A nanobody against a thioredoxin domain-containing protein from Thermofilum

The starting design was a nanobody that set all three of its CDR loops against a thioredoxin domain-containing protein from Thermofilum, covering a patch of helix, strand and adjoining loops.

Target sequence: MRGTERLEEGLSQNGVYVYGAGRWVLSEKIPLDADGFYVVYFSNTMCGACRKFNETWFKLTKELSGATFVVVLCDWFARSCRSETAKRLFEIFDVHVSPTLVFLVRENGKITRMYKHEGTITAEGFLAVFDAFKRALGEK

Starting nanobody: EVQLQASGGGLVQAGGSLRLSCAASRSLRRFLQIGWYRQAPGKQRELVASIIFGVIEYYPDSVKGRFAISRDNAENTVYLQMNSLKPEDTAVYYCNTLSSRMVEFWGQGTQVTVSS

Predicted complex (target, then binder):
């Protein structure tokens, strides 16, 4: 439905999306521009494993706080991508498996911690990594 | 497997300017982070400029407004423009890159000396 432009769980347009105020919002720029904790989900519209993982992703990101949640969506990796911003992120992060999750922290203008998970992950696995990152930040 | 060559250092009077260059042996488009660091004798190496994700610039307060990082992807070169130089800016300057696998590559340093 073009007139609704609901970008929530129905994300289909290639692009980079950020979760905020209960909604997924398309960003024209790379939305990793401040210090903080980010979880970045690289997904492809043609990826069956991604379609199965989406339920877990959207449920967890609605429930969790303390990170900025980002979706990078192409049709098929950087090779088939209708968004230059999303294509660049696939290339820079060297993403060749989908779904792929990147947990990363920026501090004082630097990437200080990153974990890249290739392939699907269970909710329990996601939470284990998420909580480890939050604990490390709290200890500082 | 990535070679970085920093150049452009030298002696300059306070208030002057220098432009440092760092030539890379491979494309700069694929690095998560490109940065300039400096180290004065007896001090820890400190970040003075970075580009993250190809577009996001960062500067610590000590150099903000005076230093500018840029790059030329066609030449595989990153630059540091240093203006309004102070004696406190005297240091060896290094460029580095960070890959998507969190591997750092460092260039050899170039000396910058700012006389009063």
């Amino acid at each position: 439905m073009r007139g609704t432009e609901r970008l929530e769980e129905g994300l289909s347009q290639n692009g980079v999306y950020v979760y905020g105020a209960g909604r997924w919002v398309l960003s024209e720029k790379i939305p990793l521009d401040a210090d903080g904790f980010y979880v970045v989900y690289f997904s492809n519209t043609m990826c069956g494993a991604c379609r199965k993982f989406n339920e877990t992703w959207f449920k967890l990101t609605k429930e969790l706080s303390g990170a900025t949640f980002v979706v990078v969506l192409c049709d098929w990796f950087a090779r088939s991508c209708r968004s230059e911003t999303a294509k660049r992120l696939f290339e820079i992060f060297d993403v060749h498996v989908s779904p792929t999750l990147v947990f990363l922290v920026r501090e004082n203008g630097k990437i200080t911690r990153m974990y890249k998970h290739e392939g699907t992950i269970t909710a329990e696995g996601f939470l284990a990594v998420f909580d480890a990152f939050k604990r490390a930040l709290g200890e500082k | 497997e990535v070679q970085l060559q920093a150049s452009g250092g030298g002696l300059v009077q306070a208030g002057g300017s220098l432009r440092l260059s760092c030539a890379a042996s491979r494309s700069l488009r694929r690095f998560l982070q490109i940065g300039w660091y400096r180290q004065a004798p007896g001090k820890q190496r400190e970040l003075v400029a970075s580009i993250i994700f190809g577009v996001i610039e960062y500067y610590p307060d000590s150099v903000k407004g005076r230093f500018a990082i840029s790059r030329d992807n066609a030449e595989n070169t990153v630059y540091l423009q240093m203006n309004s130089l102070k004696p406190e800016d005297t240091a060896v300057y290094y460029c580095n890159t960070l890959s998507s696998r969190m591997v750092e590559f460092w260039g050899q340093g170039t000396q910058v000396t700012v006389s009063s």

Residues are numbered sequentially along each chain, not by an antibody scheme. The binder's Leu32 and Phe53 lay on a hydrophobic surface around target Phe93 and Ile111, flanked by Leu98 and Met102 of CDR3. Binder Gln33 and Ser50 hydrogen-bonded to the target backbone at Ile111 and Gly109, respectively. All structures and changes in binding described here were predicted by a model, and none was measured. Each variant was made from, and compared with, the best design up to that point, called the parent.

The first variant was L32A/Y58M/S100T. Binder Leu32 had packed against target Ile92, Phe93, Ile111 and Met114, Tyr58 against Asn108 and Gly109, and Ser100 against Phe93. The combination was expected to reduce affinity sharply, and no reliable binding pose emerged. Shortening the leucine plausibly left a hydrophobic gap, although the three effects could not be separated.

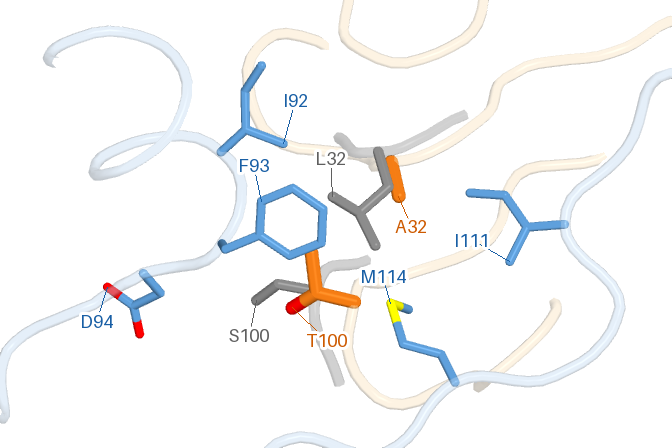
L32A and S100T near target Ile92, Phe93, Ile111 and Met114, with old side chains gray, new ones orange and target residues blue. Here and below, any dashes link polar atoms that lie close in one sampled model; the description keeps to bonds found in a majority of the models.

S100H placed an imidazole where the CDR3 serine had met target Phe93. Predicted affinity was essentially unchanged, and the parent was kept. The histidine retained that contact and hydrogen-bonded to target Asp94, while binder Met102 reached target Arg113, but these additions brought no evident benefit.

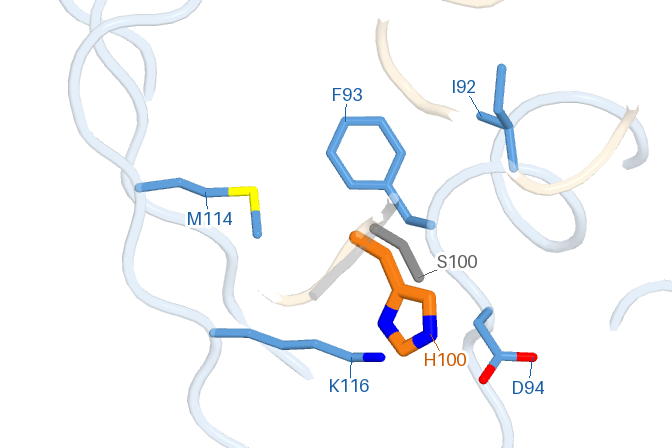
S100H beside target Phe93, Asp94 and Met114.

Next door, R101N replaced the arginine that formed a salt bridge with target Asp94. This was expected to leave affinity about the same. The asparagine made no lasting contact, though binder Leu47 and Met102 picked up target Gly109 and Arg113, respectively. The bridge seemed dispensable, as ion pairs often are when water competes for both partners.

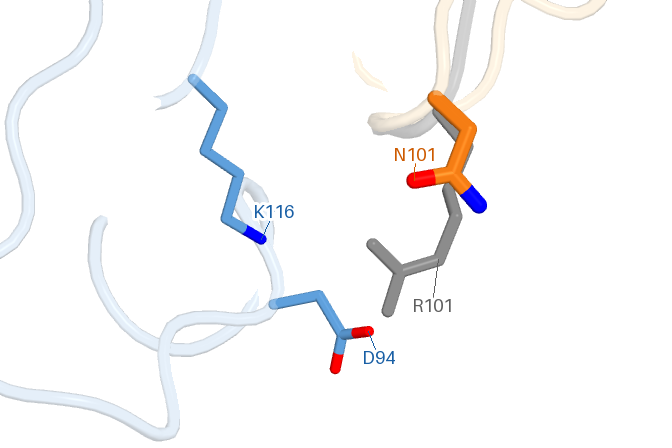
R101N with target Asp94 and Lys116.

In CDR2, F53H altered the ring that sat among target Ile30, Leu32, Phe93, Leu104 and Ile111. A large reduction in affinity was expected, and the nanobody could no longer be placed with confidence. Histidine is aromatic but polar, and these greasy neighbors probably offered its nitrogens nothing in exchange for lost water.

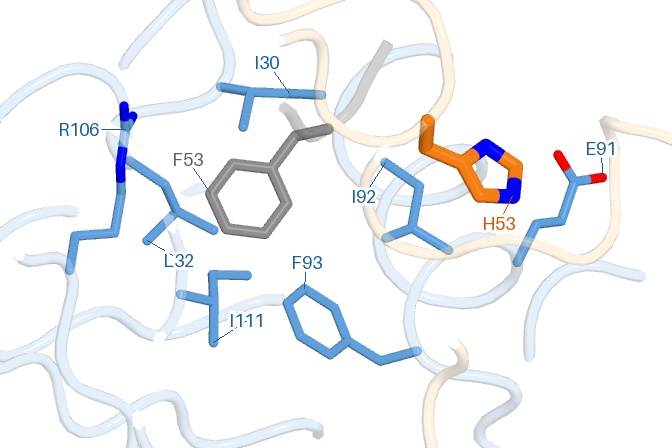
F53H among target Ile30, Leu32, Phe93 and Ile111.

V55P changed a CDR2 valine that only grazed target Ile30. The mutation was expected to enhance affinity and was carried forward. Proline packed against that isoleucine, and binder Ile56 gained target Ile30 and Leu32, although binder Ile52 lost Gly109 and Ile111. By restricting the backbone, proline may have held the loop in a shape suited to this edge of the patch.

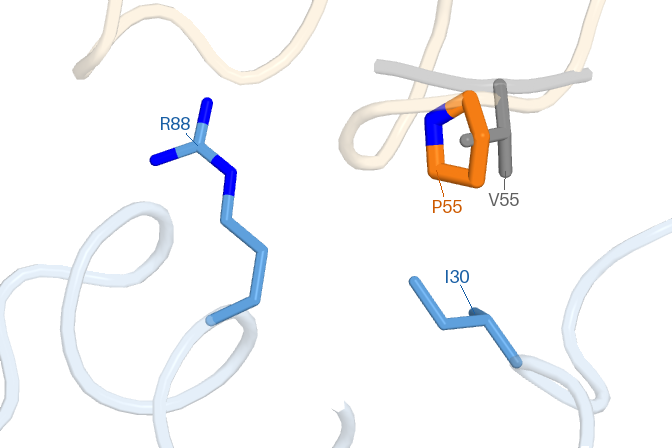
V55P with target Ile30 and Arg88.

Y58W enlarged the aromatic residue lying on the target loop at Asn108 and Gly109. Affinity was expected to be enhanced, and the variant became the parent. Tryptophan covered the same two residues, and binder Gln33 gained contact with target Lys110. Glycine leaves the backbone accessible, so the broader indole may have covered it more fully.

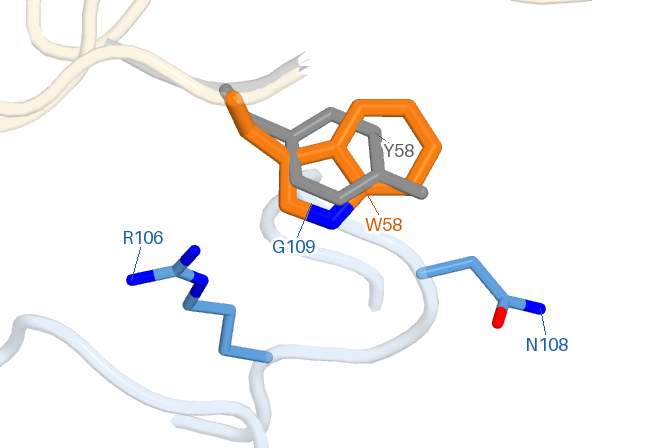
Y58W beside target Arg106, Asn108 and Gly109.

R29E reversed the charge of a CDR1 residue that brushed target Glu91 and Ile92. No appreciable change in affinity was expected, and the parent stood. The glutamate kept only a glancing contact with Ile92, suggesting a position too peripheral for its charge to matter much.

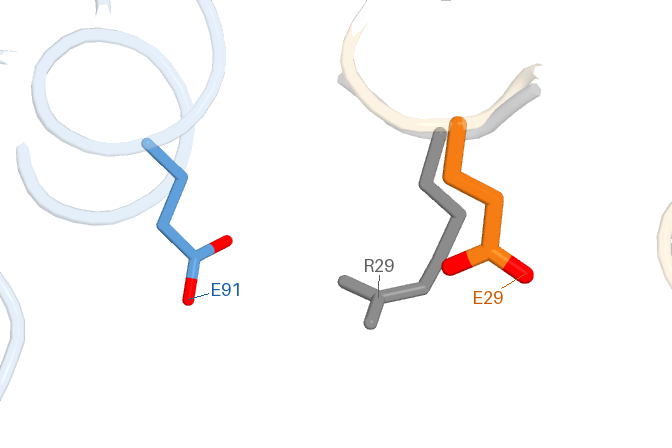
R29E near target Glu91.

Q33W replaced the glutamine that rested on target Lys110 and hydrogen-bonded to the backbone of Ile111. It was expected to reduce affinity greatly, and the model found no convincing pose. The bulky indole probably could neither fit the space nor reproduce the hydrogen bond.

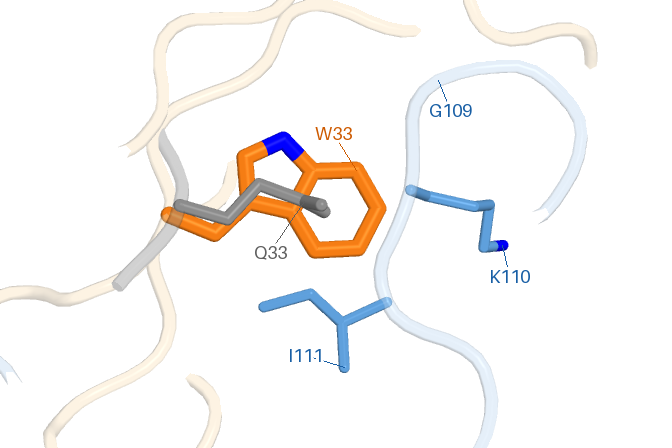
Q33W laid onto the parent's pose, with target Gly109, Lys110 and Ile111.

Q33E gave the same glutamine, with the same contacts, a charge while preserving its shape. Expected affinity stayed level, and glutamine was retained. Glutamate kept a backbone hydrogen bond to target Ile111 and packed against that residue. Binder Ser50 lost its bond to Gly109, while Ile52 and Phe53 gained target Ile111 and Arg106, respectively. Together, the two substitutions suggested that position 33 needed a slender, hydrogen-bonding side chain.

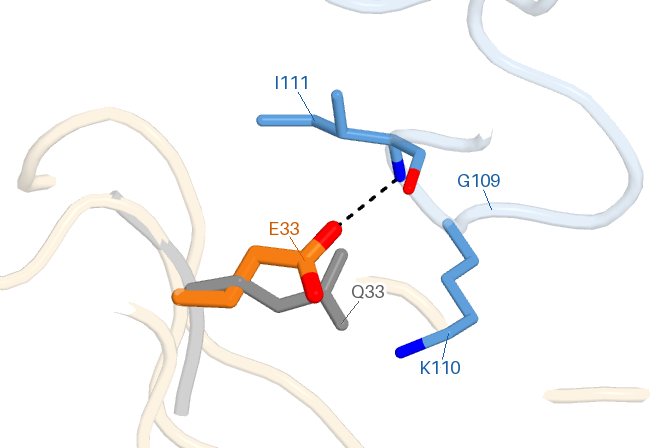
Q33E with target Gly109, Lys110 and Ile111.

R29E/I52L/E57K combined three mutations. In the parent, Arg29 skimmed target Glu91 and Ile92, Ile52 lay against target Arg106, and Glu57 had no steady partner. The set was expected to enhance affinity, and all three passed into the new parent. Leu52 reached Gly109 as well as Arg106, whereas Glu29 remained marginal and Lys57 made no stable contact. Leucine branches farther from the backbone than isoleucine, which may have improved the fit, but this variant alone could not assign the credit.

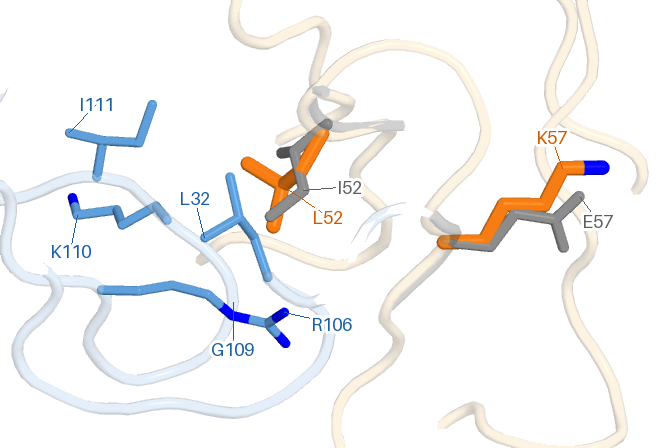
I52L and E57K with target Arg106, Gly109 and Ile111.

L52I reverted only the leucine that touched target Arg106 and Gly109. The reversal was expected to reduce affinity. Isoleucine held Arg106 but lost Gly109, supporting a real contribution from Leu52. Because the two residues are isomers, shape was the likely cause.

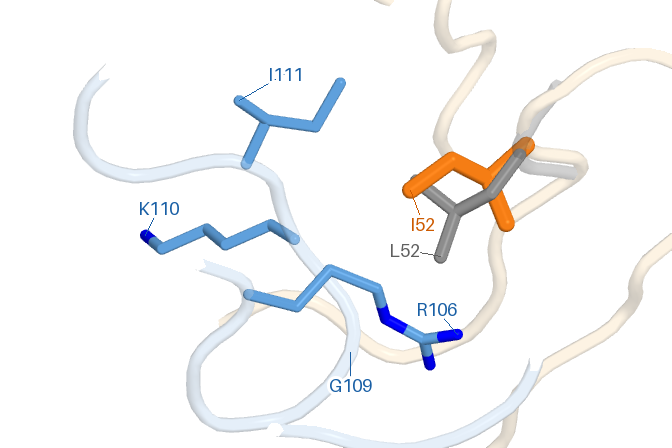
L52I beside target Arg106 and Gly109.

W58D exchanged the indole on target Asn108 and Gly109 for a small acid. Affinity was expected to hold roughly steady, and tryptophan stayed in the parent. Aspartate kept Gly109 and formed a salt bridge with target Arg106, but also approached the like charge of target Asp35. A net electrostatic gain may have made up for the lost aromatic packing.

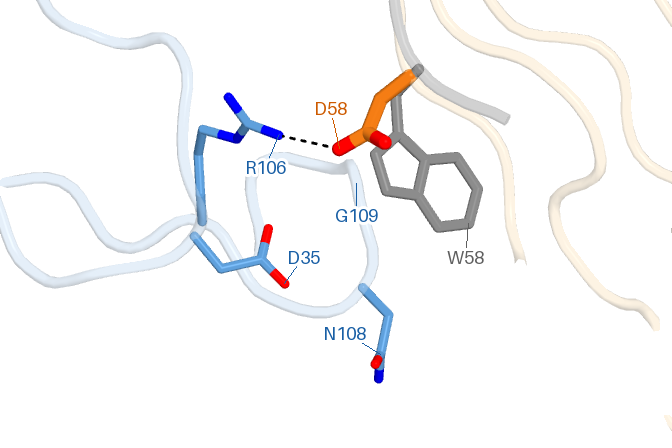
W58D with target Asp35, Arg106, Asn108 and Gly109.

S100N put an amide in place of the serine against target Phe93. The predicted effect on affinity was negligible, and the mutation was not kept. Asparagine made the same contact and, like histidine earlier, suggested a position tolerant of different polar residues.

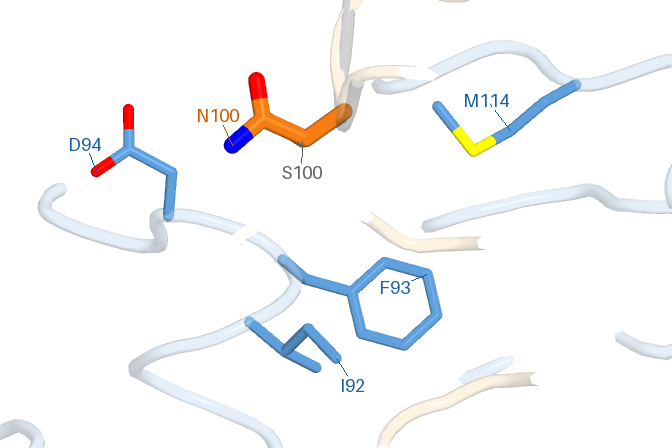
S100N near target Phe93 and Asp94.

L52I/P55V/W58D changed the CDR2 residues that met target Arg106 and Gly109, Ile30, and the Asn108–Gly109 loop, respectively. Together they were expected to reduce affinity substantially. Ile52 shifted to target Ile111, Val55 scarcely reached Ile30, and Asp58 again lay near both Arg106 and Asp35. Binder Ile56 lost target Leu32, although Phe53 gained Ile30. Undoing two favorable mutations probably accounted for much of the loss, since aspartate alone had been tolerated.

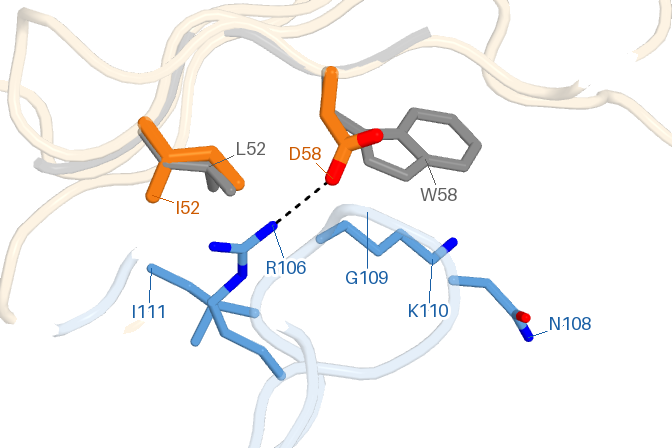
L52I and W58D with target Arg106, Asn108, Gly109 and Ile111.

F31V/G54S/S100T altered two binder residues at the fringe of target Ile92, along with the serine on Phe93. A steep reduction in affinity was expected. Val31 and Thr100 kept their predecessors' contacts, Ser54 lightly touched target Arg88, and binder Leu52 and Phe53 even gained hydrophobic neighbors, so the contacts did not explain the result. Phe31 or Gly54 may have supported loop conformation, but none of these mutations was tested alone.

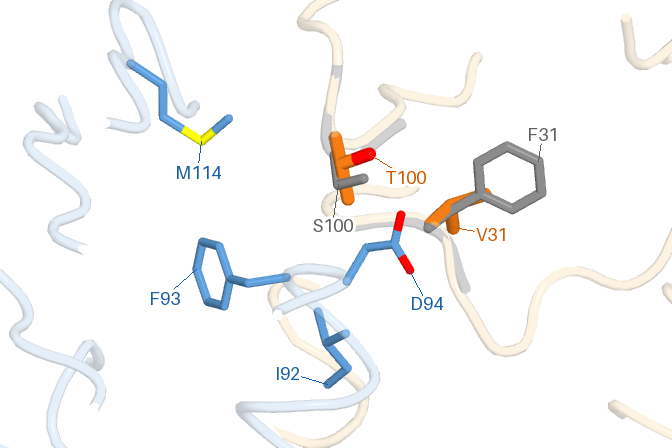
S100T and F31V with target Ile92, Phe93 and Asp94.

E29K/L52I/W58D changed the glutamate grazing target Ile92, the leucine on Arg106 and Gly109, and the tryptophan on Asn108 and Gly109. This variant was expected to reduce affinity strongly. Lys29 stayed peripheral, Ile52 touched target Arg106, Lys110 and Ile111 but not Gly109, and Asp58 paired with Arg106 close to Asp35. Binder Ile56 again lost target Leu32. Aspartate at 58 may have been tolerable only alongside Leu52, though a cost from the lysine could not be excluded.

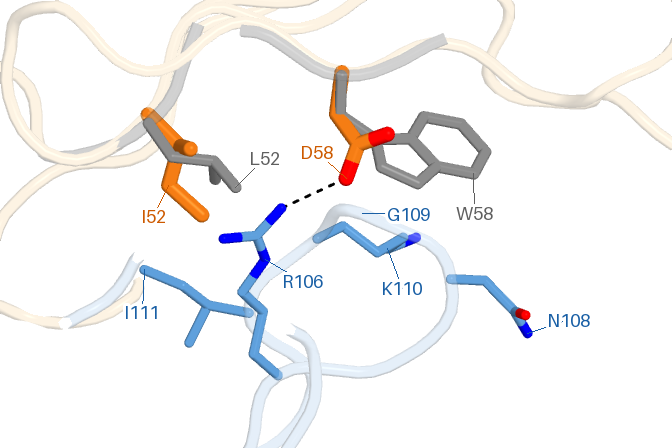
L52I and W58D beside target Arg106, Gly109, Lys110 and Ile111.

E29F/S100F/M102F introduced three phenylalanines. Glu29 had hardly touched target Ile92, Ser100 had met Phe93, and Met102 had lain across Ile111, Arg113 and Met114. The mutations were expected to reduce affinity. Yet Phe29 packed against target Arg88 and Glu91, with a backbone hydrogen bond to the former, while Phe100 added Asp94 and Phe102 added Thr112. The wider contact did not account for the loss, although covering charged groups with nonpolar rings may have carried a cost.

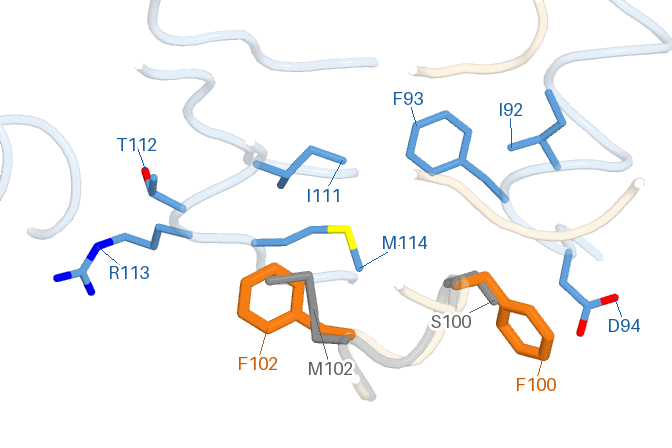
M102F and S100F with target Phe93, Asp94, Ile111, Arg113 and Met114.

F53M substituted a flexible chain for the ring lodged among target Leu32, Phe93, Leu104 and Ile111. Reduced affinity was expected. Methionine kept only Leu32 and Phe93, and binder Leu98 also lost target Ile111. Considered with the histidine variant, this suggested that the site required both nonpolar character and the breadth of a phenyl ring.

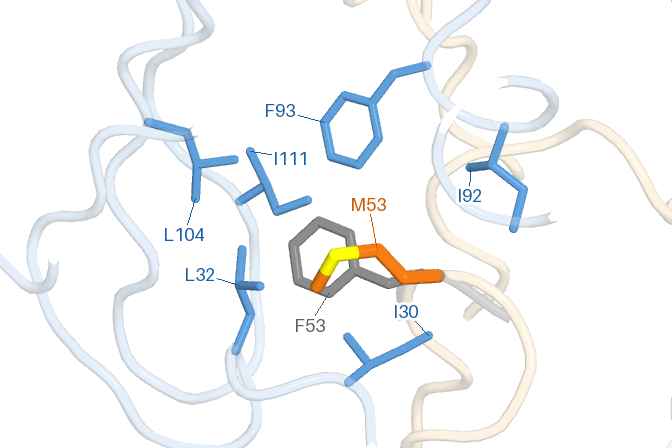
F53M among target Leu32, Phe93, Leu104 and Ile111.

The best design overall carried R29E/I52L/V55P/E57K/Y58W. Its interface was modelled with confidence, and its mutations together were expected to enhance affinity greatly over the start.

Final nanobody: EVQLQASGGGLVQAGGSLRLSCAASRSLERFLQIGWYRQAPGKQRELVASILFGPIKWYPDSVKGRFAISRDNAENTVYLQMNSLKPEDTAVYYCNTLSSRMVEFWGQGTQVTVSS

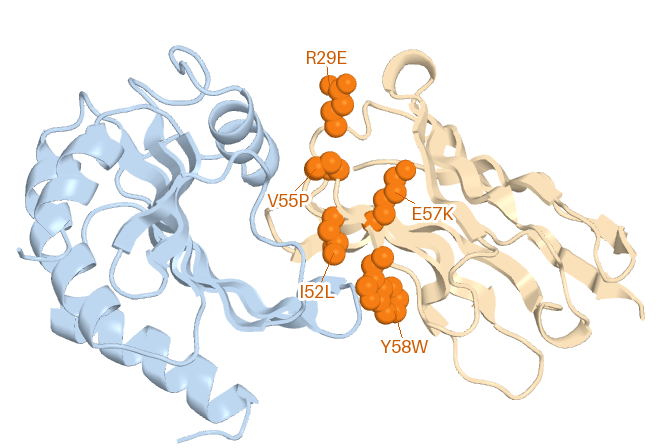
The final complex, with the target pale blue, the binder pale orange and side chains that differ from the start as orange spheres.

The predictions favored a binder that covered the hydrophobic surface around target Phe93 and Ile111 with phenylalanine at 53 and, on less direct evidence, leucine at 32, supported by Leu98 and Met102. Beside these, binder position 33 needed a slim polar residue, glutamine or glutamate, able to hydrogen-bond to the target backbone. The traceable gains came from CDR2: leucine at 52 against target Arg106 and Gly109, proline at 55 against Ile30, and tryptophan at 58 over Asn108 and Gly109. Aspartate matched that tryptophan only when the rest of the parent was intact.

Binder positions 29, 100 and 101 accepted single polar substitutions without predicted benefit. The changes to avoid were a polar ring or a flexible chain at 53, bulk at 33, and a return to isoleucine at 52. Adding several aromatic rings at the rim was also disfavored, as was changing Phe31, Gly54 and Ser100 together, even though both variants made new contacts.